Engineer: The target is Multifunctional methyltransferase subunit TRM112-like protein.

Target sequence: MKLLTYNFLTSKCIRGVKVGYPLKLNIVEKKEVNADFNSEFITRMLPRLEWSAISAAATNIGSDIPSAMPADIQNDMETLQKLHHILLEVDVVEGTLECPETGRIFPINNGIPNMLLNEDEV

Starting nanobody sequence: ELQLVESGGGLVQAGGSLTVSCAASGRTFGLPFMGWSRQAPGKERELVAVIHNSGRTAYADTVKGRFTISRDNAKNTLYLQMNSLKPEDTAMYYCAAVFNTGPPGHYWGQGTQVTVSG

Predicted complex (target, then binder):
Amino acid sequence: MKLLTYNFLTSKCIRGVKVGYPLKLNIVEKKEVNADFNSEFITRMLPRLEWSAISAAATNIGSDIPSAMPADIQNDMETLQKLHHILLEVDVVEGTLECPETGRIFPINNGIPNMLLNEDEV
Amino acid sequence: ELQLVESGGGLVQAGGSLTVSCAASGRTFGLPFMGWSRQAPGKERELVAVIHNSGRTAYADTVKGRFTISRDNAKNTLYLQMNSLKPEDTAMYYCAAVFNTGPPGHYWGQGTQVTVSG
Repeated sequence: MKLLTYNFLTSKCIRGVKVGYPLKLNIVEKKEVNADFNSEFITRMLPRLEWSAISAAATNIGSDIPSAMPADIQNDMETLQKLHHILLEVDVVEGTLECPETGRIFPINNGIPNMLLNEDEV
Repeated sequence: ELQLVESGGGLVQAGGSLTVSCAASGRTFGLPFMGWSRQAPGKERELVAVIHNSGRTAYADTVKGRFTISRDNAKNTLYLQMNSLKPEDTAMYYCAAVFNTGPPGHYWGQGTQVTVSG
């Protein structure tokens, strides 16, 4: 699972869950991967990012990133390169995602998050 | 049907140690992860430790270095060794099992109470 994917994952579909975001990420196994840097793509993604989720993910992988999104980030190439690495160059191979309200756990196996719910959970 | 039964909870002094156990029975195949969650009064349930079927582990920062998760696959038993216990560790401890096959994803046991005084 790429950490860009993590930014979009919610447990809000669980019955009675109001927020369901960000999910609590627990990394059991990760790997570094190469992805071509595209500053235009990263810049377009900025409005779709929740910085609280990015900051939580950065802490999990030991990356140094500001606790709040810098106001002029689109002109800060160094920070855009760090963000590219966090979002696209770290792959969570094994781990768990946890609903922040209910504690419901979703597995990540072979890089694939299983977000499926039972009928009695929706 | 998977059944999870926690045991080994109790009262312990701050700085003390305790081991909790979880016996799994029924449908125990297809479990890539088992773990321990806890819930203190008025708090949200949180995952404190997880173990993959490869033996790899992960811990919440609040317990890292103090807690050790392990499992005996032959006995279908999960363990949590808790050392250097603090009053903040007081909670109901739940065994968790996670399937990655089909829609059913997650099960909990009934829990075992751990109370840390002092």

Analyst: All the structures and outcomes discussed here are computed predictions, not experimental measurements.

Engineer: With each chain numbered sequentially, what does H106D do in the binder's CDR3?

Analyst: Predicted binding is reduced relative to the start. The histidine rests against target R104 and I105, whereas the aspartate candidate has no reliable placement. An acid might seem to suit the arginine, but holding a charge beside the hydrophobic isoleucine may cost more than it returns.

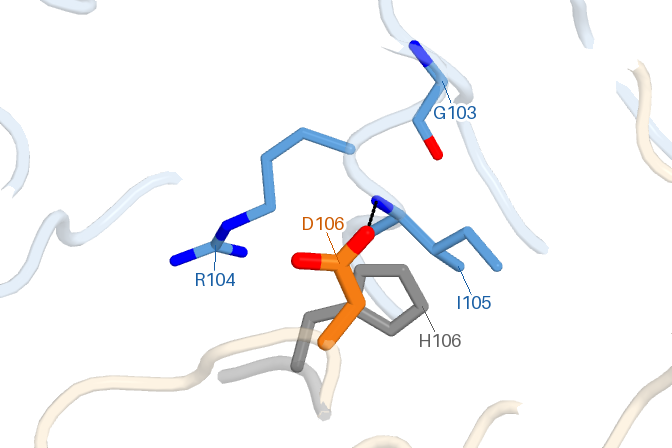
H106D near target G103, R104 and I105, with the old side chain gray, the new one orange and target residues blue. Throughout, dashed lines are the polar contacts of just the one model drawn; the text follows the consensus of the predictions, so the two can differ.

Engineer: What about H52K, in CDR2?

Analyst: It is predicted to be severely damaging. Binder H52 lies against target E94 and hydrogen-bonds to it, and with lysine the binding mode becomes uncertain. Lysine could pair with glutamate in principle, so the ring's shape and reach probably matter more than positive charge.

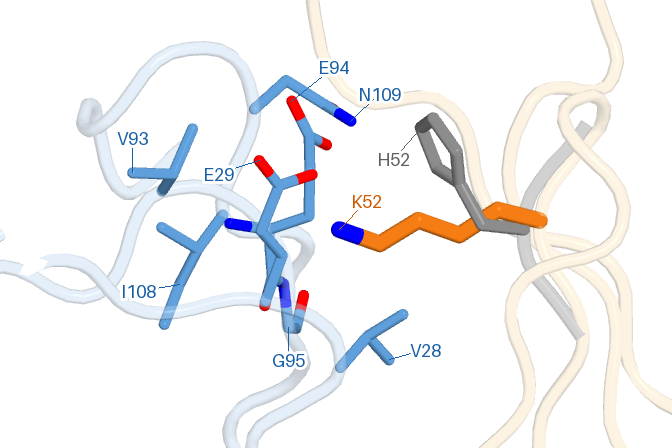
H52K overlaid on the earlier design's pose, with target V28, E29 and E94.

Engineer: How does V98W in CDR3 fare?

Analyst: This substitution reduces predicted binding. The valine makes hydrophobic contact with target I105 and P107. No dependable complex emerges with tryptophan, which may be too bulky for that space.

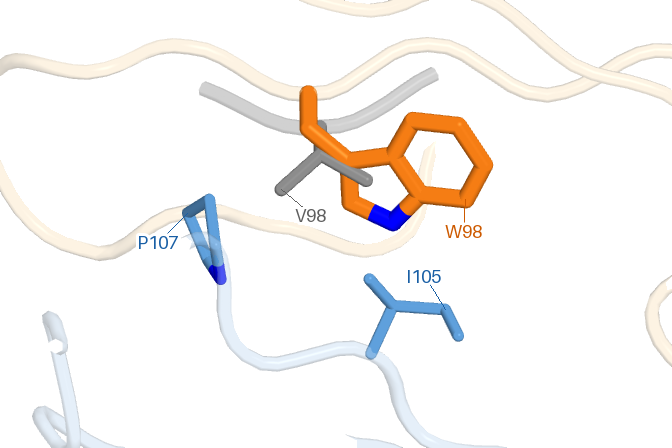
V98W beside target I105 and P107.

Engineer: And F33Q, in CDR1?

Analyst: Predicted binding is sharply reduced. Binder F33 spreads across target V28, E94, G95, T96 and P107, all in strands. The glutamine candidate cannot be placed with confidence, plausibly because a flexible polar side chain cannot replace that broad aromatic face.

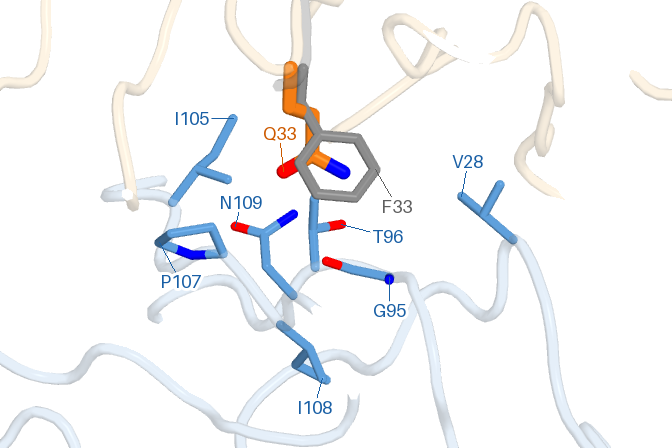
F33Q superimposed on the earlier pose, with target V28, G95, T96 and P107.

Engineer: What happens next door in CDR1, with P32V?

Analyst: Predicted binding is greatly improved, and this candidate becomes the running best. The proline sits against target N109, while the valine only grazes target P107 and N109, so the contacts do not explain the gain. Removing proline's backbone constraint may let the loop settle better around binder F33.

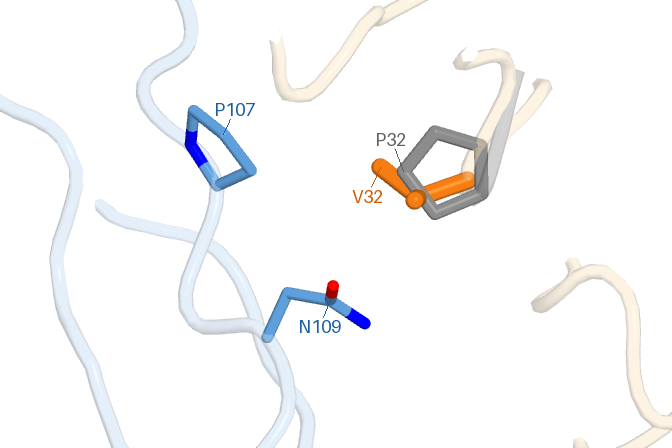
P32V with target P107 and N109.

Engineer: Carrying P32V forward, what does H52L do in CDR2?

Analyst: It is predicted to be very damaging. Leucine touches target V28 and E94 but cannot make histidine's hydrogen bond to the glutamate. Binder F33 also loses contact with target V28, E94 and G95, suggesting that H52 helps seat the aromatic ring. There are gains elsewhere: binder V32 meets target N109, binder L47 meets target T96, and binder N100 adds a backbone hydrogen bond with target N114. These apparently fail to compensate.

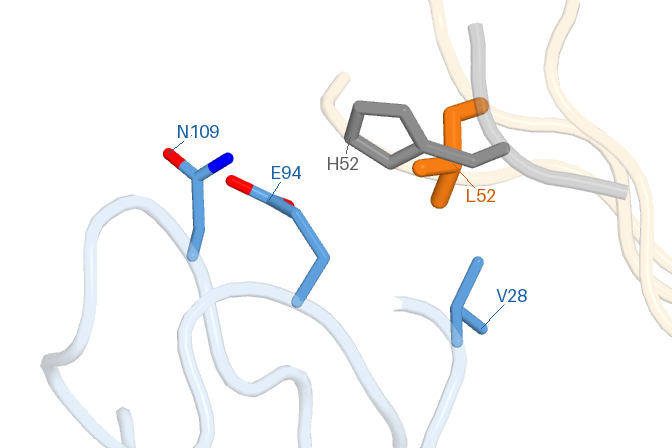
H52L among target V28, E94 and N109.

Engineer: How does N100L in CDR3 compare with the running best?

Analyst: Its predicted binding is much reduced. The asparagine contacts target P107 and hydrogen-bonds to target N109 and N114, while the leucine candidate has no well-defined pose. Leucine is similar in size but lacks the amide, which points to those polar bonds as the likely loss.

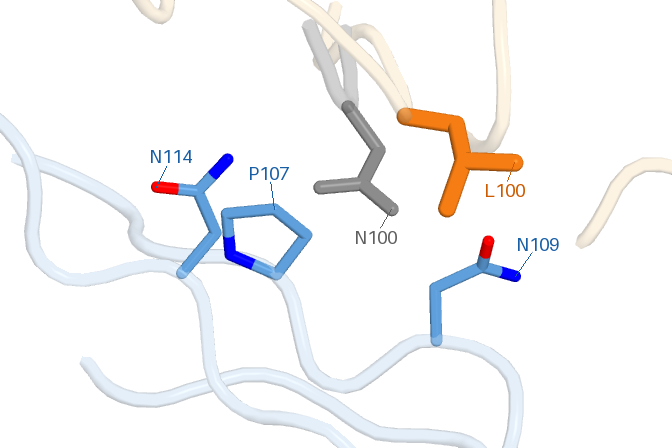
N100L laid onto the earlier pose, near target P107, N109 and N114.

Engineer: What is the result of R56L, in CDR2?

Analyst: The result is a large reduction in predicted binding. Binder R56 lies along target E29 and forms a salt bridge with it. Leucine offers no charge to pair with that acid, and the modelled complex is unreliable.

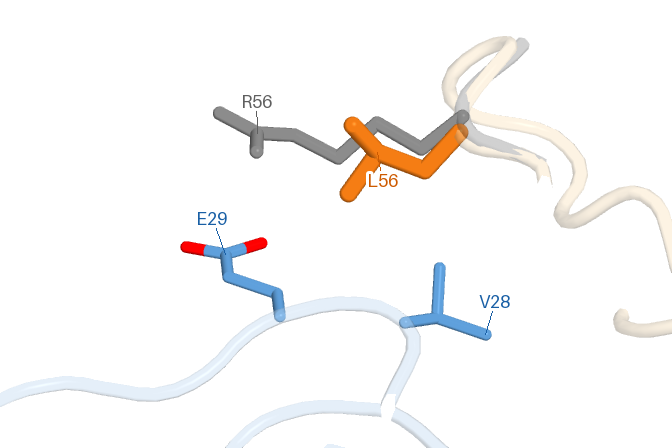
R56L in the earlier pose, beside target V28 and E29.

Engineer: And R56E at the same position?

Analyst: That is predicted to be strongly damaging. No trustworthy arrangement emerges, but swapping the salt bridge for an acid facing target E29 would be expected to turn attraction into repulsion.

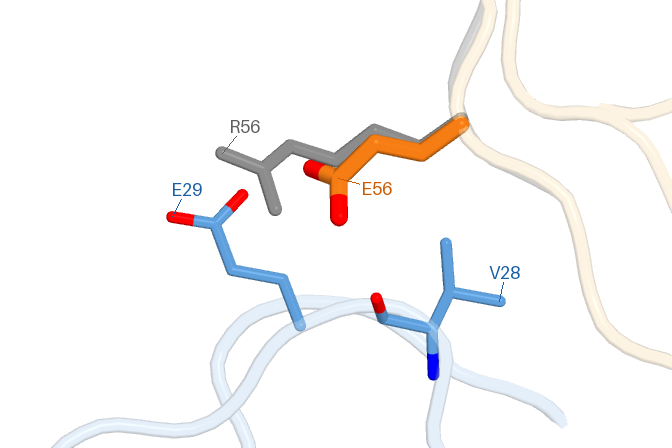
R56E overlaid on the earlier pose, with target V28 and E29.

Engineer: What does T101I do in CDR3?

Analyst: It greatly reduces predicted binding. Binder T101 has no consistent contact with the target, and the isoleucine candidate's placement is uncertain, so contacts offer no explanation. The threonine may support the loop shape that presents neighboring N100.

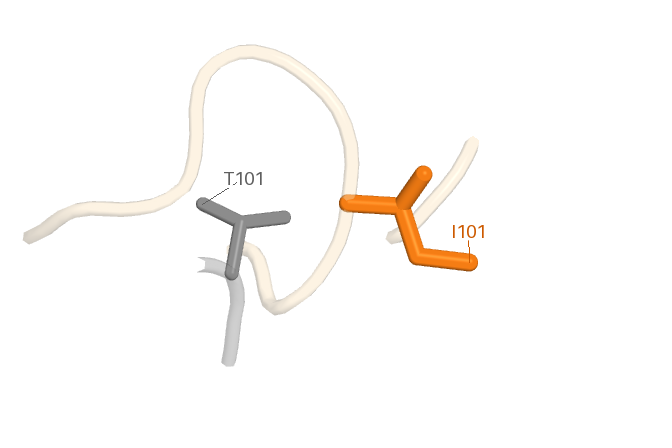
T101I superimposed on the earlier pose, with no target residue near enough to draw.

Engineer: How about T101A?

Analyst: Alanine is also predicted to be highly damaging, with no convincing complex and no steady target contact to lose. Isoleucine keeps threonine's branching and alanine is smaller, but both lack its hydroxyl. That group may therefore have a role within the binder.

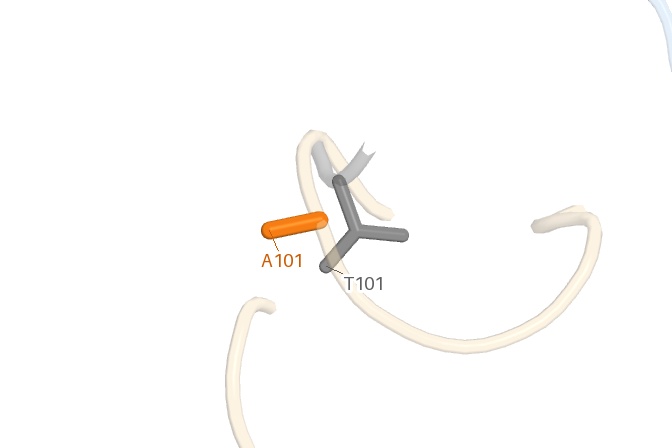
T101A on the earlier pose, with no target residue within drawing range.

Engineer: Back in CDR2, what comes of R56G?

Analyst: Predicted binding is heavily reduced. Glycine removes the whole side chain that pairs with target E29, and the binder's position is left unresolved. Extra loop flexibility could add to the cost.

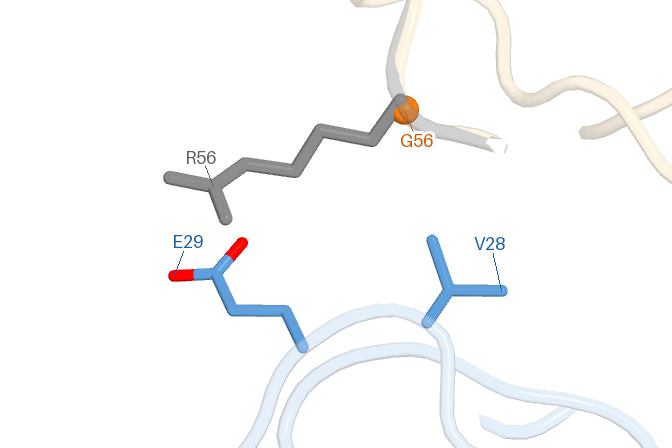
R56G laid onto the earlier pose, near target V28 and E29.

Engineer: And H52R, in the same loop?

Analyst: It is predicted to be severely damaging. Histidine's hydrogen bond to target E94 gives way to an interface too uncertain to read. Like lysine, arginine is long and positive, and the opposite charge seems unable to make up for a different shape.

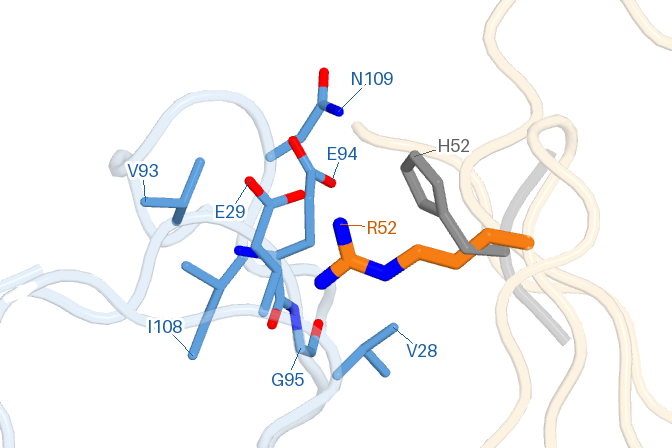
H52R overlaid on the earlier pose, with target V28, E29, E94 and N109.

Engineer: Where does R56S stand?

Analyst: Predicted binding is far reduced from the running best. Serine is polar, but short and neutral, so it cannot reproduce arginine's salt bridge to target E29. The candidate has no clear binding mode, suggesting that polarity alone is insufficient.

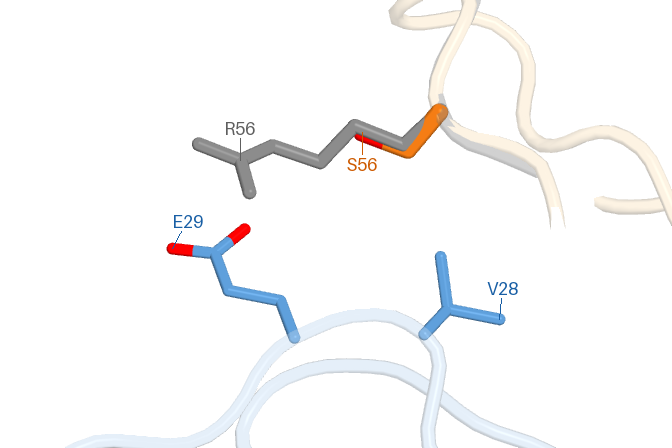
R56S superimposed on the earlier pose, beside target V28 and E29.

Engineer: What is predicted for H52Y?

Analyst: The substitution is predicted to be very damaging. Tyrosine has a ring and can hydrogen-bond, yet no reliable contacts replace those of histidine with target E94. Its hydroxyl lies farther out, which fits the idea that this site needs a compact group with particular hydrogen-bond geometry.

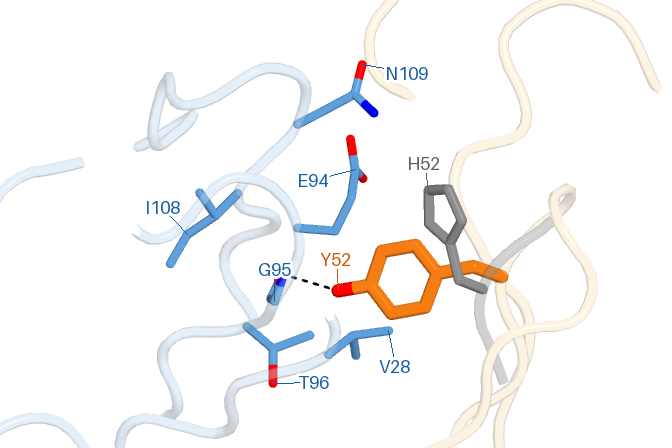
H52Y among target V28, E94, G95 and T96.

Engineer: How does H106S in CDR3 turn out?

Analyst: It is predicted to be advantageous, and joins P32V in the running best. Before the substitution, H106 contacts target R104 and I105 and hydrogen-bonds to the I105 backbone. Serine keeps both interactions with I105 and gives up the R104 contact.

Nearby, binder W108 gains contact with target I105, and binder P104 shifts its backbone hydrogen bond from target R104 to N118. Binder N100 loses its hydrogen bond to target N109 but adds a backbone one with target N114. A small, neutral side chain may let CDR3 settle more favorably without the charge that aspartate brings.

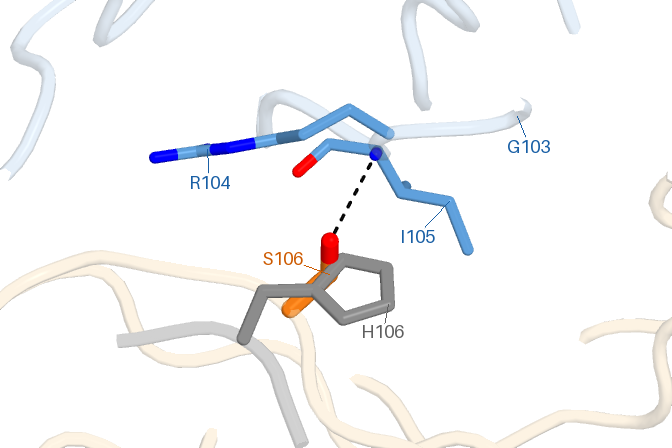
H106S beside target G103, R104 and I105.

Engineer: On top of P32V+H106S, what does R56Y do in CDR2?

Analyst: Predicted binding is greatly reduced. The salt bridge to target E29 is no longer possible, and the candidate's pose is doubtful. Tyrosine's bulk and hydroxyl appear to be no replacement for arginine's charge.

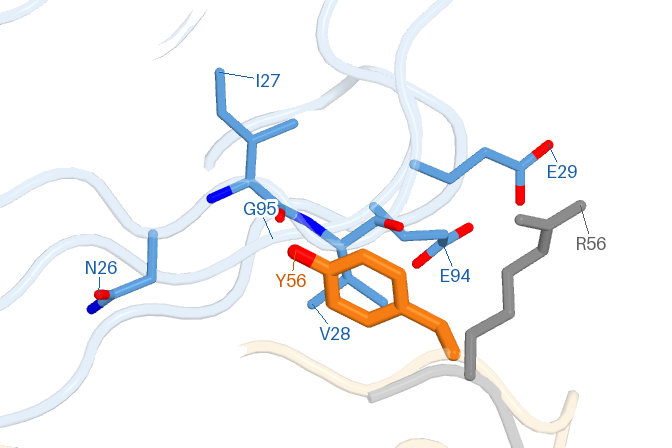
R56Y laid onto the earlier pose, with target I27, V28, E29 and E94.

Engineer: Which candidate is best overall?

Analyst: It is P32V+H106S, with predicted binding greatly improved over the start and a confidently modelled interface.

Its sequence is: ELQLVESGGGLVQAGGSLTVSCAASGRTFGLVFMGWSRQAPGKERELVAVIHNSGRTAYADTVKGRFTISRDNAKNTLYLQMNSLKPEDTAMYYCAAVFNTGPPGSYWGQGTQVTVSG

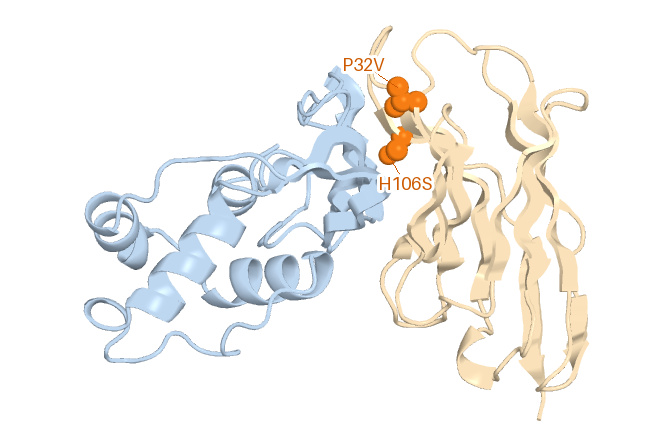
The whole final complex, with the target pale blue, the binder pale orange and the P32V+H106S side chains as orange spheres.

Engineer: What does this target want from a binder?

Analyst: The predictions favor hydrophobic cover over the target's strands, flanked by specific polar partners. Binder F33 supplies an aromatic face over target V28, T96 and P107, and compact V98 meets target I105 and P107. The favored polar partners are histidine at binder position 52 for target E94, arginine at 56 for target E29, and asparagine at 100 for target N114. Binder framework residues E44, L47, A58 and W108 also make contact, though no candidate tests them.

Within the binder's loops, the predictions prefer valine to proline at 32, a small neutral serine at 106, and threonine at 101 despite its lack of steady target contact. They argue against tryptophan's bulk at 98, glutamine at 33, an acid at 106, longer or nonpolar side chains at 52, and losing the positive charge at 56, the amide at 100 or the hydroxyl at 101.